The target is a rhodanese-like domain-containing protein from Runella, and the binder is a nanobody.

Target sequence: MKNSLFLLGFIFGLGACSSGQKAQTIDAKTFQNLIDTLPDEVVVDVRTGPELVGGVIPQAIHMDYNGPDFEKQIAKLDKNKPVLVYCATGGRSASAGELLLEKGFKKVYNLDGGLNGWRAAGYSTAIVAQ

Starting nanobody sequence: DVQLVESGGGLVQAGGSLRLSCAASGFTFSSSPMYWGRQAPGKGREWVSGIAMDGSITAYASSVKGRFTISRDNAKNTLYLQMNNLKPEDTALYYCVKEADYDDGYYPDDDDFFYWGQGTQVTVSS

Here is the predicted structure of the unmutated complex.
Amino acid sequence: MKNSLFLLGFIFGLGACSSGQKAQTIDAKTFQNLIDTLPDEVVVDVRTGPELVGGVIPQAIHMDYNGPDFEKQIAKLDKNKPVLVYCATGGRSASAGELLLEKGFKKVYNLDGGLNGWRAAGYSTAIVAQ
Amino acid sequence: DVQLVESGGGLVQAGGSLRLSCAASGFTFSSSPMYWGRQAPGKGREWVSGIAMDGSITAYASSVKGRFTISRDNAKNTLYLQMNNLKPEDTALYYCVKEADYDDGYYPDDDDFFYWGQGTQVTVSS
């Protein structure tokens, strides 16, 4: 029986992985597990300033994706450290993740469903001053 | 069930002031962060300001910081926006905004995450 077709279907050519990884969209459980286990990750809230008054994921830093300084802010981050990015529903943070990869970041994770999904899954937020 | 009724809009000269109010009902106002949003002619909606449930934390869009002040009166279920030194660029329909409550733990997109009132028009003449 020729069953090696399944194995060949999962073997990707080495040439396909030359430029870097795509941003992964992950659920709240995986996002929390990465926060708990990664040694030097950065959690980035890419929402607008007013949106933060209702709470943020603990340890998050703020970089408004729609703000004029977003690219300057991400340029200060270590591109070799994982970046965990989120917004309200995941749309802005998916776009932010693509930009981060374009700028040479190695590991970028997007929170599926954003802060909405995070709260719906029962994970806590912290209140921060502006 | 959730009702947000804005008032206090009108026509004002540049440099003038207005105070907006939002009467809220159908939810526990004192347990909800509250927001002001606006939509200028020909533009999308934008966030203006937010305030934490107990009033202890406020935040502002950079375009209004230093000119606008958000406040709330939890005893009266009322949200306020004091707008000073108004500019023609502040001309917009202003909305009182509330986050949806999490009952079943899932909302499909951005539009279902927030309740927006009907809005009150602010027009600033040059």

The structures and the binding effects described here are all computed predictions, and none of them is an experimental result.

The first variant combines P33I + Y35L + Y106W, and it underperforms the starting design in silico, so the start remains the current lead. P33 and Y35 sit in CDR1, where P33 rests on target G54 and Y35 covers target P50 and V53. Y106, in CDR3, makes only slight contact with target A120. With all three substitutions in place, the model no longer settles on a reliable pose, so there are no new contacts to compare. Y35L does remove an aromatic ring from the patch around P50, but the three changes are not separated and none can be blamed alone.

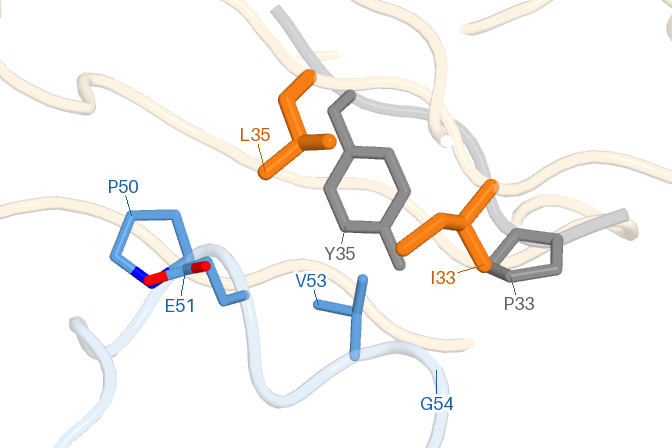
P33I and Y35L near target residues P50, E51, V53 and G54, with old side chains in gray, new ones in orange and the target in blue. Throughout, dashed lines are the polar contacts of just the one model drawn; the text follows the consensus of the predictions, so the two can differ.

The next variant, I57L + Y102A + F113Y, outperforms the start in silico and becomes the current lead. In CDR2, I57 lies against target I127, V128 and A129; L57 keeps the last two and reaches V53. In CDR3, Y102 gives up its hydrogen bond to target R119, and A102 keeps only a nonpolar contact there. F113 touches target N116, while Y113 spans A88, T89 and N116. The whole pose shifts, also bringing F114 against A88, so the predicted gain belongs to the set and not to any one substitution.

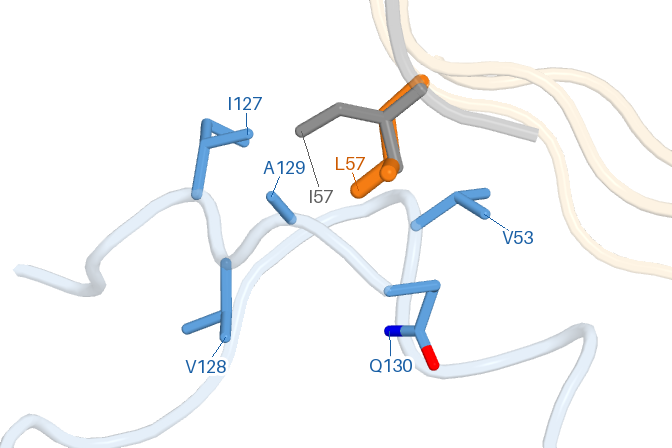
I57L in CDR2, shown with target residues V53, I127, V128, A129 and Q130.

D110S underperforms the current lead by a wide margin in silico and is not kept. D110, in CDR3, hydrogen-bonds to target T89 and forms a salt bridge with target R92. Serine is polar but uncharged, so it cannot replace that salt bridge, which probably accounts for much of the loss. The variant has no dependable predicted pose of its own.

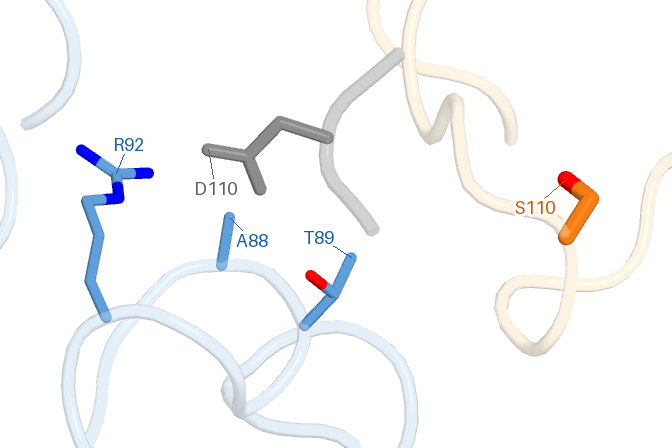
D110S laid onto the earlier design's pose, near target residues A88, T89 and R92.

P33M + L57I + F114R also falls far short of the current lead in silico, and the lead stands. Before the change, P33 sits on target G54, L57 fills the space by V53, V128 and A129, and F114 lies against A88. Afterwards the model offers no trustworthy placement for any of the three. L57I reverses a substitution made earlier and F114R swaps an aromatic ring for a charged chain, but the combination does not show which change matters most.

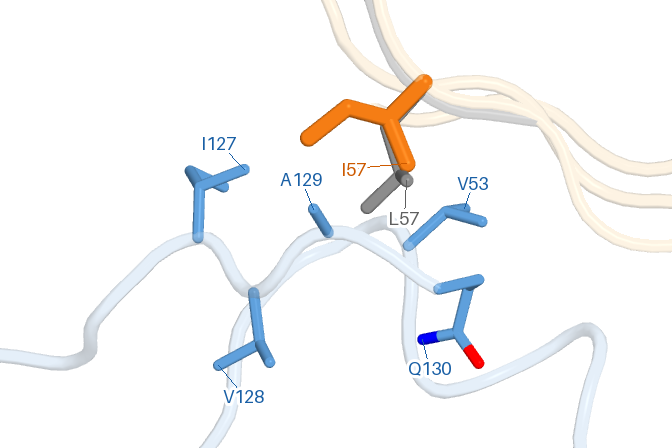
L57I laid onto the earlier design's pose, beside target residues V53, I127, V128, A129 and Q130.

P33N, tried alone, performs level with the current lead in silico, so P33 stays. Asparagine keeps only a light contact with target G54, where proline sat more fully against it. Elsewhere, A59 of the nanobody picks up target P50 while A102 loses R119. These small exchanges may roughly cancel, which would suggest that position 33 contributes modestly.

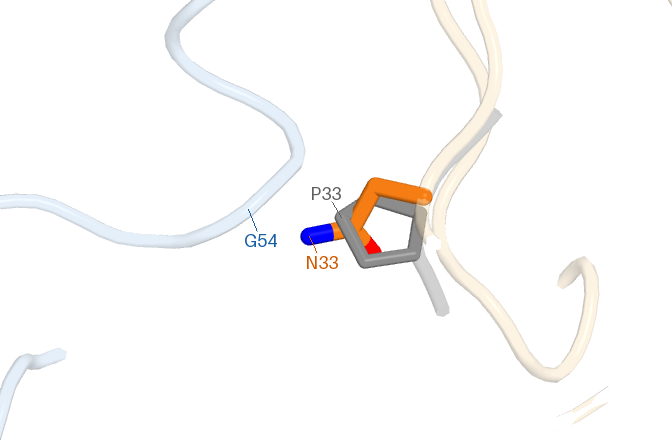
P33N in CDR1, facing target residue G54.

G50L underperforms the current lead by a wide margin in silico and is dropped. G50 lies at the start of CDR2, where it makes only light contact with target P50 and V53. Glycine has no side chain, so leucine adds bulk where the two chains are already close. Crowding is the likely problem, though the variant yields no reliable pose that would show it.

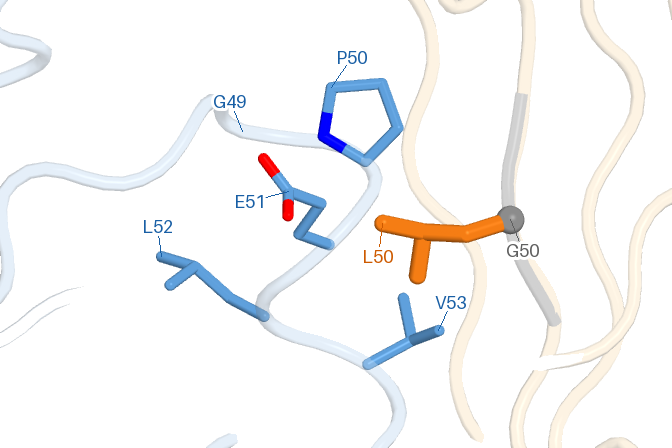
G50L laid onto the earlier design's pose, near target residues G49, P50, E51, L52 and V53.

F114Y outperforms the current lead in silico and takes its place. F114, in CDR3, lies against target A88. Y114 keeps that contact and adds a hydrogen bond to target E51. The likely benefit is simple: tyrosine retains the aromatic ring and brings a hydroxyl that can engage a charged neighbor.

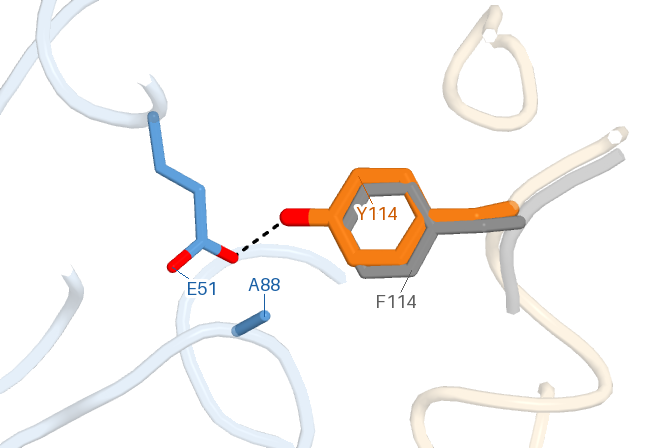
F114Y in CDR3, with target residues E51 and A88.

D109G underperforms the current lead in silico and is not carried forward. D109 is a CDR3 residue that only grazes target T89, and G109 does the same. The listed contacts therefore do not explain the predicted loss.

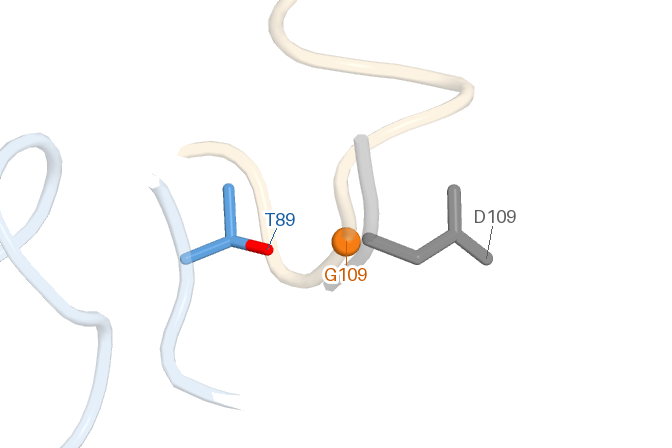
D109G in CDR3, near target residue T89.

D109P does worse still against the same lead, underperforming it by a wide margin in silico. Its own light contact with target T89 survives, but the neighboring D110 loses both its backbone hydrogen bond to T89 and its salt bridge with R92. New contacts from A102 to target A120, and from Y107 to G113 and G117, do not make up for this. Proline is rigid, so it may disturb the loop that positions D110.

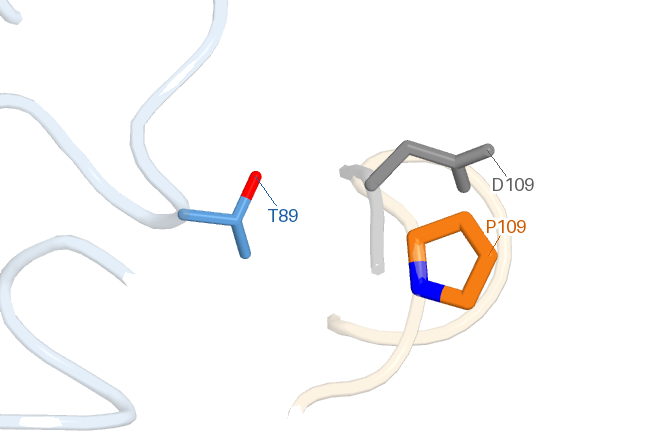
D109P in CDR3, near target residue T89.

Y113A underperforms the current lead by a wide margin in silico, and Y113 is retained. Y113, in CDR3, lies across target A88, T89 and N116. Alanine loses A88 altogether and only brushes the other two. The loss of a large aromatic surface is the probable reason.

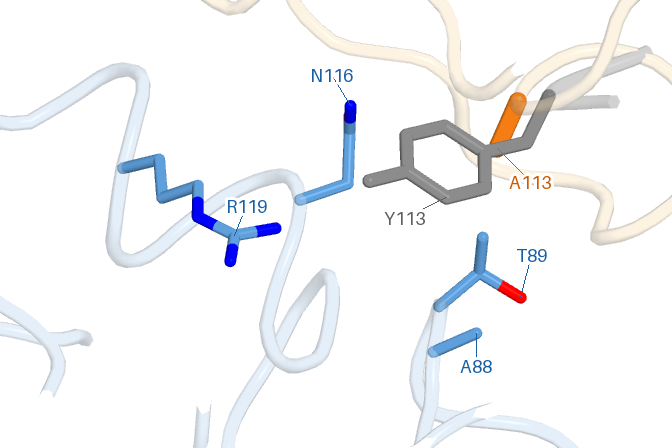
Y113A in CDR3, with target residues A88, T89, N116 and R119.

Y114D is another substitution that falls far below the current lead in silico. Y114 holds its hydrogen bond to target E51 while its ring covers A88. Aspartate has no ring and carries the same negative charge as E51, so repulsion and lost contact area both plausibly count against it. The model finds no convincing pose for the variant.

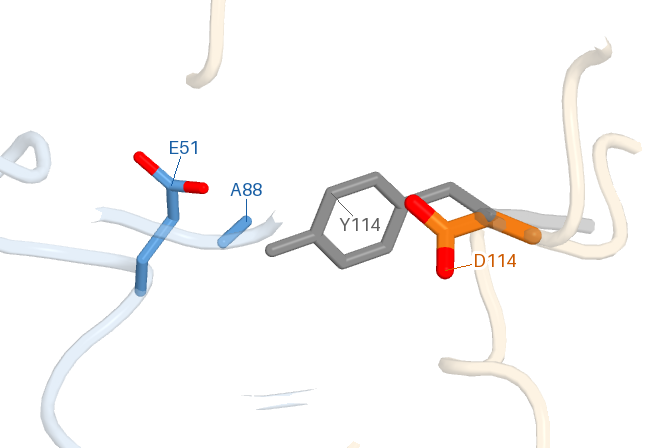
Y114D in CDR3, with target residues E51 and A88.

D109Y likewise underperforms the current lead by a wide margin in silico, leaving D109 in place. The new tyrosine touches target T89 as lightly as the aspartate did. Its size does not turn into extra contact, and nothing in the recorded contacts accounts for so large a predicted drop.

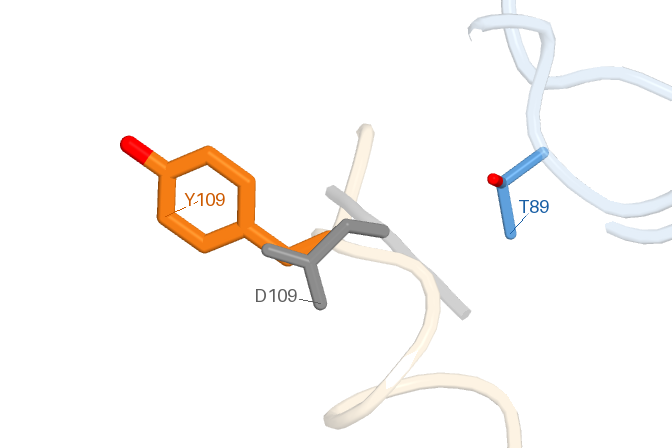
D109Y in CDR3, near target residue T89.

G50F, back in CDR2, underperforms the current lead by a wide margin in silico and is rejected. As with leucine at this position, a bulky side chain replaces a glycine that sits lightly against target P50 and V53. Lack of room is again the likeliest reading, and again there is no dependable pose to confirm it.

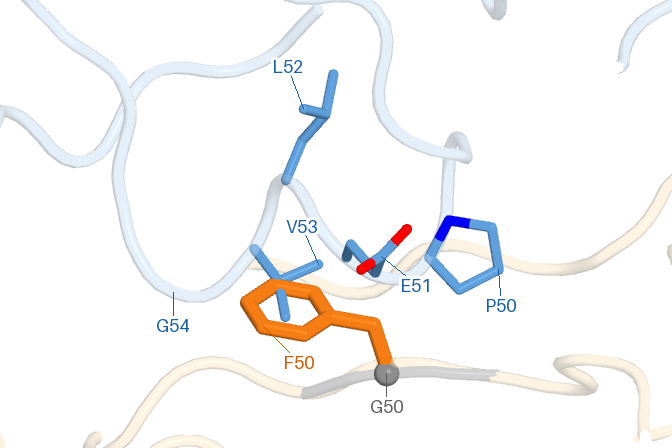
G50F laid onto the earlier design's pose, near target residues P50, E51, L52, V53 and G54.

M53Y outperforms the current lead in silico and becomes the new one. M53, in CDR2, has no lasting contact with the target. Y53 lies against target I127, and the neighboring A52 now reaches I127 as well. The added aromatic surface against a hydrophobic residue probably helps.

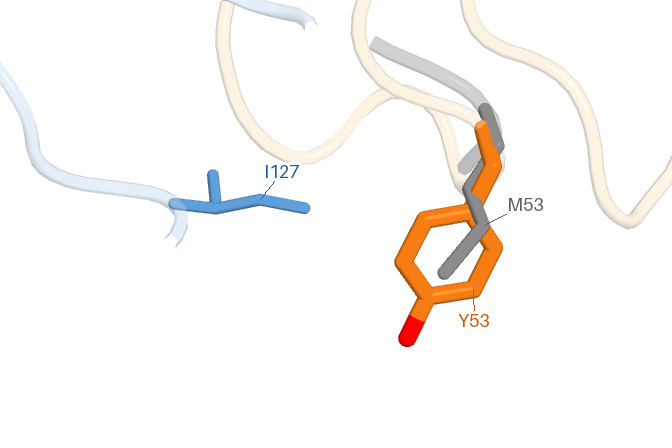
M53Y in CDR2, beside target residue I127.

L57F underperforms the current lead in silico, so L57 stays. L57 sits against target V53, I127 and A129. F57 still meets V53 and reaches L52, V128 and Q130, but it gives up I127 and A129, and both A52 and Y53 lose I127 too. The larger ring seems to gain its own contacts at its neighbors' expense.

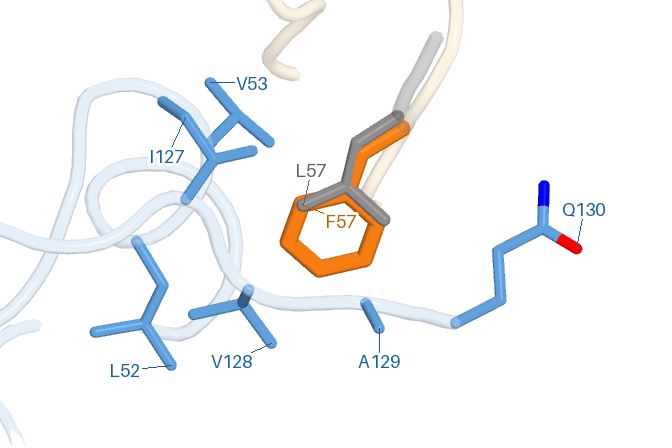
L57F in CDR2, with target residues L52, V53, I127, V128, A129 and Q130.

The best design overall is therefore the lead set by M53Y. It differs from the start by M53Y + I57L + Y102A + F113Y + F114Y, and it outperforms the start by a wide margin in silico.

Final nanobody sequence: DVQLVESGGGLVQAGGSLRLSCAASGFTFSSSPMYWGRQAPGKGREWVSGIAYDGSLTAYASSVKGRFTISRDNAKNTLYLQMNNLKPEDTALYYCVKEADADDGYYPDDDDYYYWGQGTQVTVSS

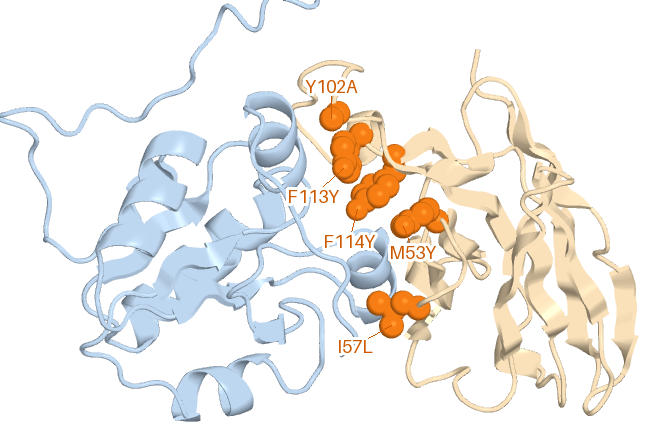
The whole final complex, with the target in pale blue, the nanobody in pale orange and the side chains that differ from the start as orange spheres.

Taken together, the predictions favor a nanobody that sets aromatic residues and one well-placed acid in CDR3 against a compact CDR2. At position 110 they favor aspartate, which pairs with target R92 and bonds to T89; serine is a poor substitute. Position 113 calls for a large aromatic side chain over A88, T89 and N116, and alanine is too small. Tyrosine suits position 114 best, with its ring on A88 and its hydrogen bond to E51, while aspartate there should be avoided.

Position 109 is best left as aspartate, since glycine, proline and tyrosine all lower the prediction, for reasons the contacts only partly show. In CDR2, position 50 needs to stay glycine, as both bulky replacements fare badly. Tyrosine at 53 makes useful contact with I127. Leucine at 57 is favored over phenylalanine, but its advantage over isoleucine is less certain because those two were only exchanged alongside other changes. Position 33 tolerates asparagine, whereas isoleucine and methionine were tried there only in combinations that did poorly.

Several other contacts in the final model were never tested alone: Y35 and W47 around P50 and E51, E99 in a salt bridge with R119, and Y106 at G113 and G117. Keeping them is a sensible default, not a demonstrated need.